Designing a nanobody against 6-carboxy-5,6,7,8-tetrahydropterin synthase

The target is the bacterial enzyme 6-carboxy-5,6,7,8-tetrahydropterin synthase.

Target sequence: MKVRLTKRFRFEASHCLDHLPQEHPCFNSHGHSYKVDIEVYGEVDPVSGFMIDYGDLKKIVKPSIDLLDHQHLNNIEDLKYTTTEYLAKWLWDRVYPQLPELTKIIIYETGSTSCEYCGE

Starting nanobody: DVQLVESGGGLVQAGGSLGLSCAASGTTIFGYDMGWYRQAPGKQREMVATSIGLYRIEYADSAKGRFTISRDNAKNTVYLQMNSLKPEDTAVYYCNYRYRITRTDGEDYWGQGTQVTVSS

The predicted pose of the binder on its target:
Amino acid sequence: MKVRLTKRFRFEASHCLDHLPQEHPCFNSHGHSYKVDIEVYGEVDPVSGFMIDYGDLKKIVKPSIDLLDHQHLNNIEDLKYTTTEYLAKWLWDRVYPQLPELTKIIIYETGSTSCEYCGE
Amino acid sequence: DVQLVESGGGLVQAGGSLGLSCAASGTTIFGYDMGWYRQAPGKQREMVATSIGLYRIEYADSAKGRFTISRDNAKNTVYLQMNSLKPEDTAVYYCNYRYRITRTDGEDYWGQGTQVTVSS
Repeated sequence: MKVRLTKRFRFEASHCLDHLPQEHPCFNSHGHSYKVDIEVYGEVDPVSGFMIDYGDLKKIVKPSIDLLDHQHLNNIEDLKYTTTEYLAKWLWDRVYPQLPELTKIIIYETGSTSCEYCGE
Repeated sequence: DVQLVESGGGLVQAGGSLGLSCAASGTTIFGYDMGWYRQAPGKQREMVATSIGLYRIEYADSAKGRFTISRDNAKNTVYLQMNSLKPEDTAVYYCNYRYRITRTDGEDYWGQGTQVTVSS
């Protein structure tokens, strides 16, 4: 039996897109309550009854979330841009080495928009 | 820097057992791909056992039912228990750590190896 599981993480951060024209709404610094969905896919172990221990998933992902939490994202050295597209890739590149079951990262900046990244 | 130090090799009679250890430093082994490989004189290095991500384990056909790979994450150490040893198991055994980048690409780190000699 194979399943697809999702665990949600959250962090608070500020950022700006100061590489855009000054009149752009995102040029100035502003903050978001980000939601991050980590999706995994794999076989359920018939002995334990679960595909992954959520505590193990958290141990892998949480350190990277903590690097973002309560930060000004423009100060993060290896984050090229602070858009959700680049955040998703930054998280993928840090998590995937420890979590080959990772299939998708979804980042919500607001309640109405999201970025979905699948490692390609 | 990731460093791997193997121990537990030696001389053993056919039918005997040995336990190998690989202590890692400079990284956590938790969630990363770890493995044991061996190289006999005049032969190419070959996979013996791999522990992939959190829970997946694979064995070479020659090792199935005789060898067991395991981890102790608290000690940052991977083990290979070798039972029912045969003279053809004589080789230098190497610990491997793989930092996964993509589904097909990664960086491999190797220990210096430990000699296992099985006498008839």

Numbering runs sequentially along each chain, not by an antibody scheme. The site joins two stretches of the target, each part helix and part loop. One includes Ile52, Asp53, Asp56, Lys59 and Ile60, and the other includes Tyr96 through Glu101. All structures and outcomes here come from computer prediction, not from laboratory measurement. Each mutant is built on and compared with the reference, the best design so far.

1. Problem: What does G53S, in the binder's CDR2, do to the starting design? Solution: Predicted binding is improved. Glycine only grazes target Pro100, whereas serine rests against it and hydrogen-bonds to the backbone of target Gln98. A small polar side chain apparently fills unused space. G53S is carried forward.

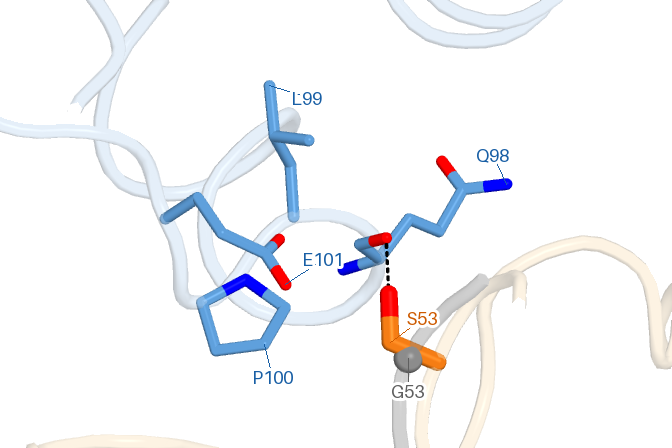
G53S beside target Gln98 and Pro100, with the old side chain gray, the new one orange and target residues blue. These views use one predicted model apiece and draw its polar contacts as dashes; the text follows the consensus of the predictions, so the two can differ.

2. Problem: Can leucine replace tyrosine in CDR1, as Y32L? Solution: The mutant comes out far behind in the prediction. Binder Tyr32 lies against target Pro97 and Gln98, and with leucine no reliable complex emerges. Aromatic rings stack well on proline, and a branched side chain probably cannot supply that flat face.

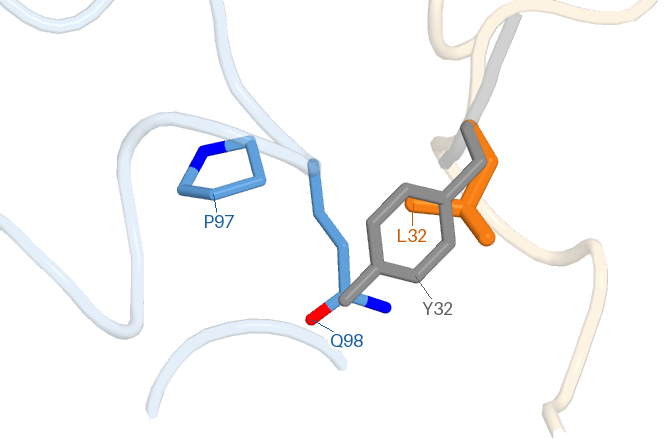
Y32L with target Pro97 and Gln98.

3. Problem: How do S53T and Y99I fare together? Solution: Predicted binding is greatly reduced, and the binder's placement becomes uncertain. Threonine's extra methyl may crowd the spot where serine meets target Gln98 and Pro100, while isoleucine removes a CDR3 ring from target Pro97. Either could be responsible.

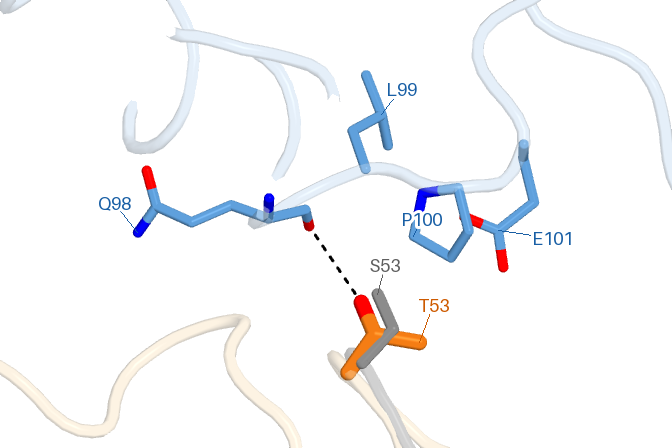
S53T with target Gln98 through Glu101.

4. Problem: What follows from L54W and Y55H in CDR2? Solution: This is a much poorer predicted binder, with no dependable pose. Binder Leu54 contacts target Ile52, Asp56 and Ile60. Binder Tyr55 touches target Ile52 and hydrogen-bonds to Asp56 and the Asp53 backbone. Tryptophan may be too bulky, or histidine too short to keep those bonds.

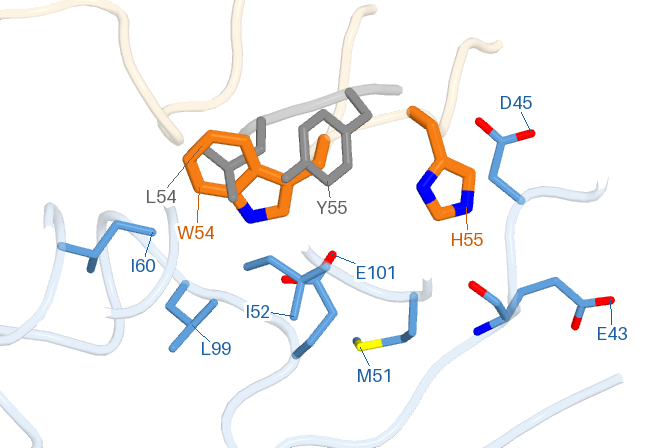
L54W and Y55H with target Met51, Ile52 and Ile60.

5. Problem: What happens with G31A in CDR1 and D105E in CDR3? Solution: The pair comes out ahead in the prediction. Glycine only brushes target Pro97 and Gln98, but alanine nestles against Ile60 and Gln98, although binder Phe30 loses contact with target Asp56. Binder position 105 makes no lasting contact either way, so the added methyl is the likelier cause, though it is not tested alone. Both substitutions join the reference.

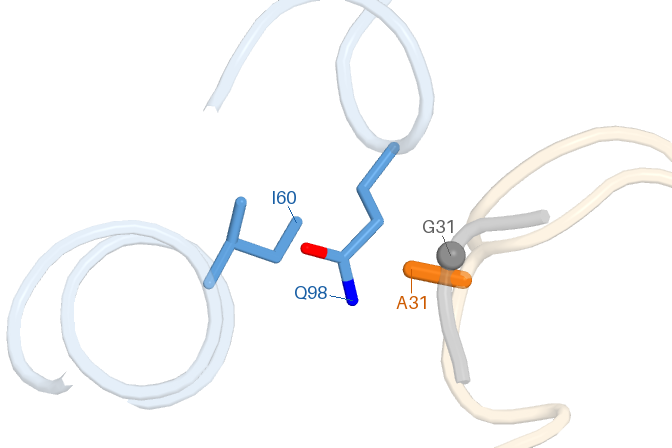
G31A with target Ile60 and Gln98.

6. Problem: How does CDR3 take T102M with R103K? Solution: Predicted binding falls sharply, leaving no trustworthy pose. Binder Thr102 skims target Tyr96, and binder Arg103 hydrogen-bonds to it through its own backbone. Lysine could in principle keep that bond, so the contacts do not readily explain the loss.

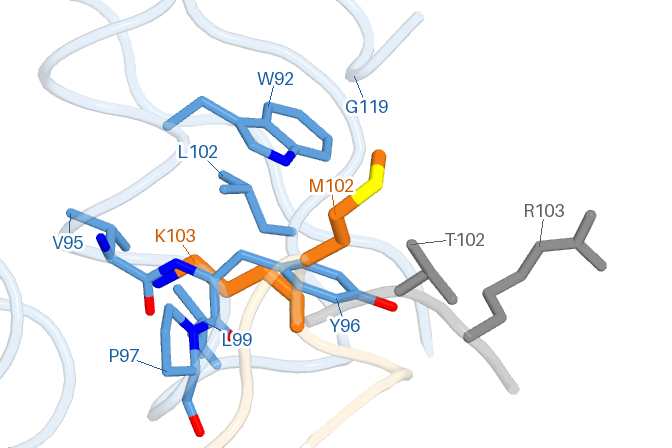
T102M and R103K overlaid on the reference pose, near target Trp92, Tyr96 and Pro97.

7. Problem: What about two tryptophans, F30W and R100W? Solution: The prediction puts this mutant far behind and cannot place it reliably. Binder Phe30 leans on target Lys59 and Ile60, its backbone hydrogen-bonding to Gln98. Binder Arg100 lies along target Tyr96, Pro97 and Pro100. A rigid double ring may fit poorly in either place.

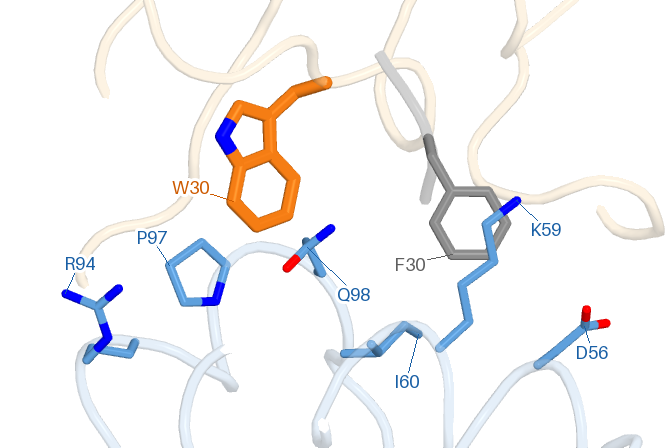
F30W overlaid on the reference pose, near target Lys59, Ile60 and Gln98.

8. Problem: And if F30W is paired with Y32L? Solution: Predicted binding is again greatly reduced, with no settled pose. Both CDR1 rings change, one facing target Lys59 and Ile60, the other Pro97 and Gln98. Since Y32L causes a large loss alone, this says little about F30W.

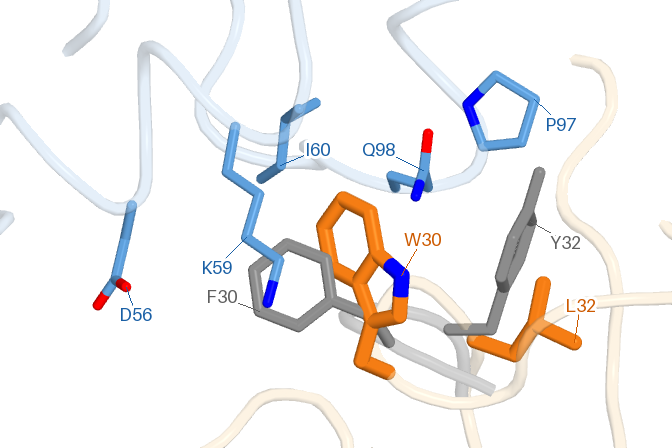
F30W and Y32L overlaid on the reference pose, near target Lys59, Ile60, Pro97 and Gln98.

9. Problem: Where do F30Y and A31P leave the design? Solution: It lands far behind in the prediction, its docking uncertain. Tyrosine adds a hydroxyl to the ring beside target Lys59 and Ile60. Proline restricts the backbone and might disturb the neighboring hydrogen bond to target Gln98. Their effects cannot be separated.

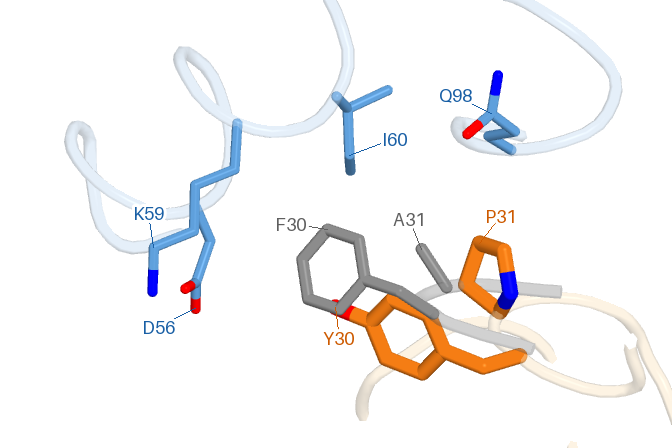
F30Y and A31P with target Lys59, Ile60 and Gln98.

10. Problem: Suppose the aromatic ring moves one position along, through F30Q and A31W? Solution: The result is a far poorer predicted binder that lacks a credible pose. Glutamine gives up the hydrophobic ring against target Ile60, and tryptophan may overfill alanine's place by Ile60 and Gln98.

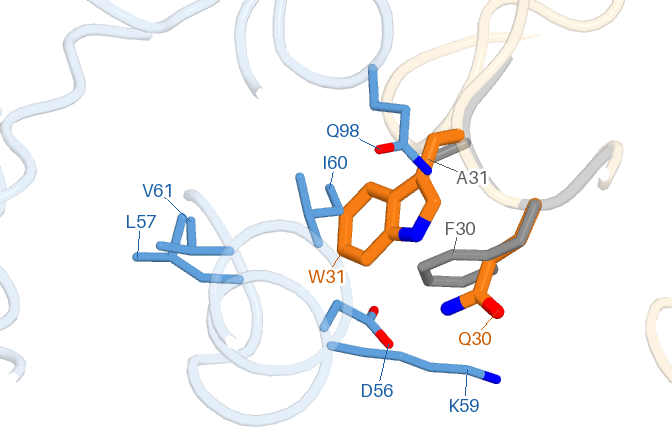
F30Q and A31W overlaid on the reference pose, near target Lys59, Ile60 and Gln98.

11. Problem: What is the effect of L54E with T102V? Solution: Predicted binding drops steeply, and no clear arrangement emerges. Replacing leucine with glutamate would put negative charge beside target Asp56 and the hydrophobic Ile52 and Ile60. That seems costlier than altering threonine's faint contact with target Tyr96, but neither substitution is isolated.

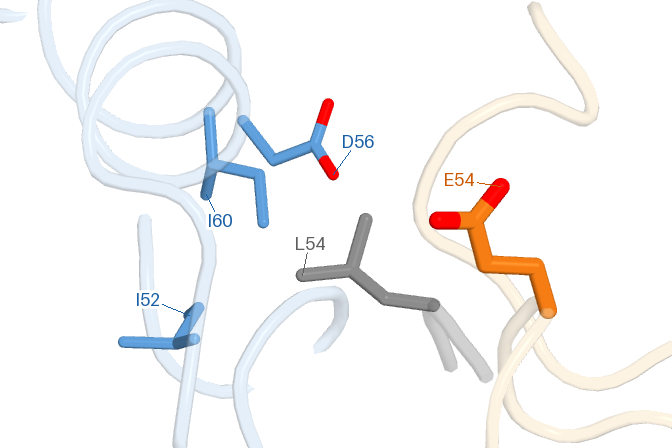
L54E overlaid on the reference pose, near target Ile52, Asp56 and Ile60.

12. Problem: How does the site receive two positive charges, Y32K and S53R? Solution: The mutant trails far behind in the prediction, without a convincing pose. Lysine removes the ring from target Pro97, and arginine is probably too long for serine's niche beside target Gln98 and Pro100.

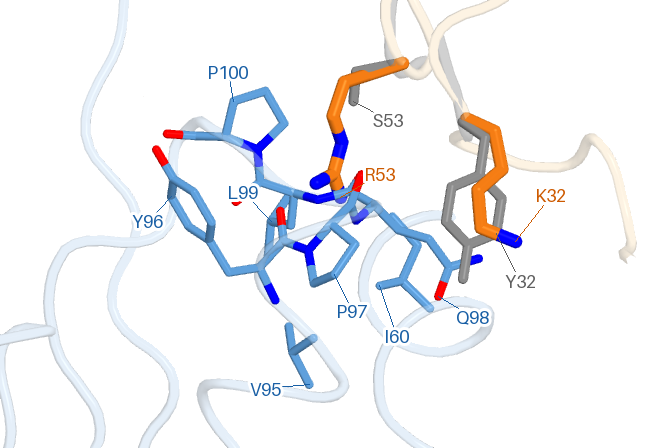
Y32K and S53R overlaid on the reference pose, near target Pro97, Gln98 and Pro100.

13. Problem: What about a negative charge, S53E alone? Solution: Predicted binding is greatly reduced, and the complex is no longer modelled with confidence. Glutamate cannot donate a hydrogen bond to the target's Gln98 backbone as serine can. Its size and the nearby charge of target Glu101 may also count against it.

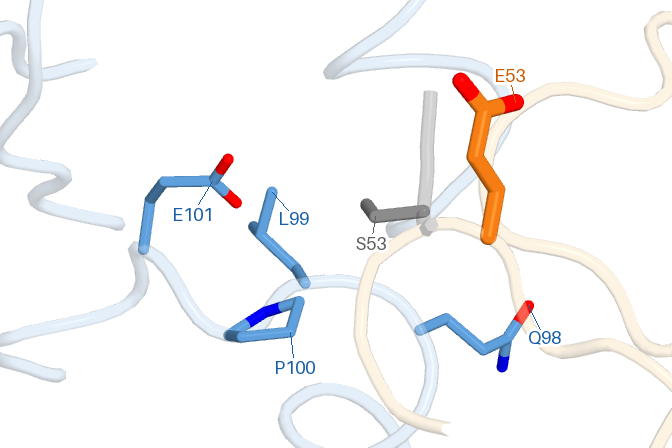
S53E with target Gln98, Pro100 and Glu101.

14. Problem: What comes of I57R in CDR2 and E107I in CDR3? Solution: This mutant is a better predicted binder. Neither position touches the target consistently, before or after, so the contacts do not explain the gain. An effect on loop shape or overall charge is possible. Both substitutions are carried forward.

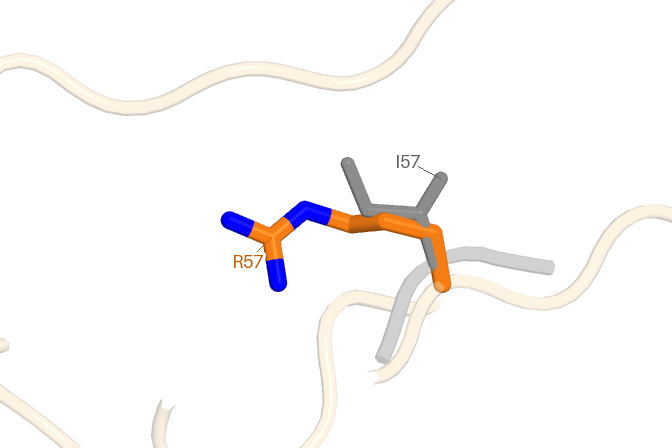
I57R, with no target residue close enough to draw.

15. Problem: Does an aromatic ring suit CDR3 in R100Y? Solution: The mutant comes out far behind in the prediction and has no reliable placement. In this reference, binder Arg100 spans target Tyr96, Pro97 and Pro100 and also hydrogen-bonds to the Pro97 backbone. Tyrosine probably cannot reproduce that combination of flexible reach and hydrogen-bonding tip.

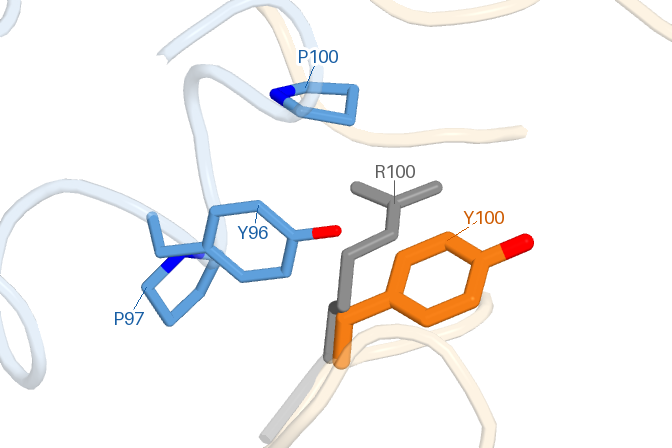
R100Y with target Tyr96, Pro97 and Pro100.

16. Problem: How does a neutral amide perform in S53N? Solution: It makes a much poorer predicted binder. Asparagine still meets target Pro100, but trades the hydrogen bond to the Gln98 backbone for one to Glu101, while binder Phe30 regains contact with target Asp56. The new contacts apparently do not make up for serine's compact fit against the backbone.

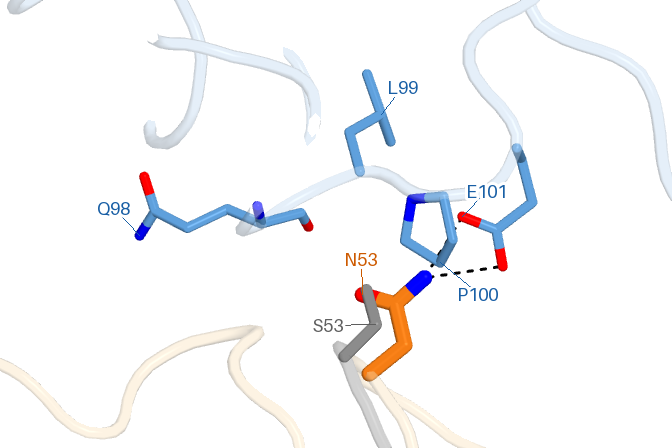
S53N with target Gln98, Pro100 and Glu101.

17. Problem: What do Y55G and R100K do together? Solution: Predicted binding is heavily reduced, with the pose left in doubt. Glycine removes the side chain that engages target Ile52, Asp53 and Asp56. Lysine keeps arginine's charge but may miss its bond to the target's Pro97 backbone. The share of each is unknown.

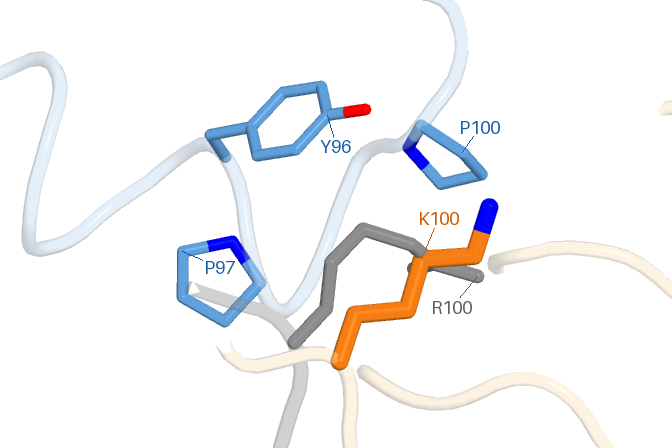
R100K with target Tyr96, Pro97 and Pro100.

The best design is mutant 14, which carries G31A, G53S, I57R, D105E and E107I. It is a far better predicted binder than the start, and its interface is modelled with confidence.

Final sequence: DVQLVESGGGLVQAGGSLGLSCAASGTTIFAYDMGWYRQAPGKQREMVATSISLYRREYADSAKGRFTISRDNAKNTVYLQMNSLKPEDTAVYYCNYRYRITRTEGIDYWGQGTQVTVSS

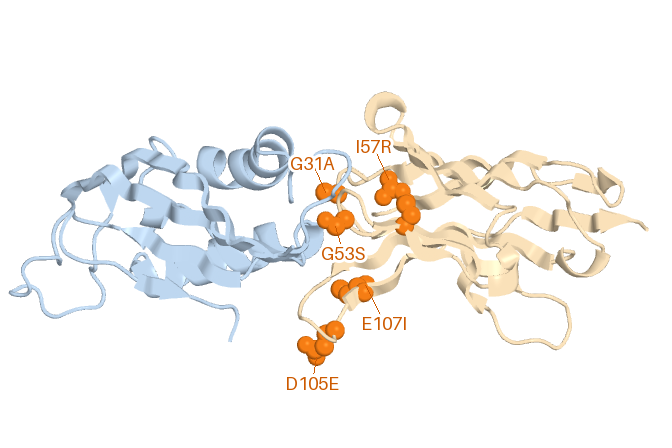
The whole final complex, with the target pale blue, the binder pale orange and side chains that differ from the start as orange spheres.

What does this target want from a binder? The predictions favor small residues close to target Gln98: binder Ser53 to hydrogen-bond to its backbone, and probably Ala31 to fit against it and Ile60. Around target Pro97, they favor the ring of binder Tyr32 and the long, hydrogen-bonding side chain of binder Arg100.

Binder Phe30 and Leu54 supply hydrophobic cover for target Ile60, binder Tyr55 bonds to target Asp53 and Asp56, and binder Tyr99 adds a ring against target Pro97. The predictions favor keeping all four, although each is changed only alongside another substitution. They disfavor anything larger than serine at binder position 53 and, less certainly, extra bulk at binder positions 30, 31 and 54 or an acidic side chain facing target Asp56.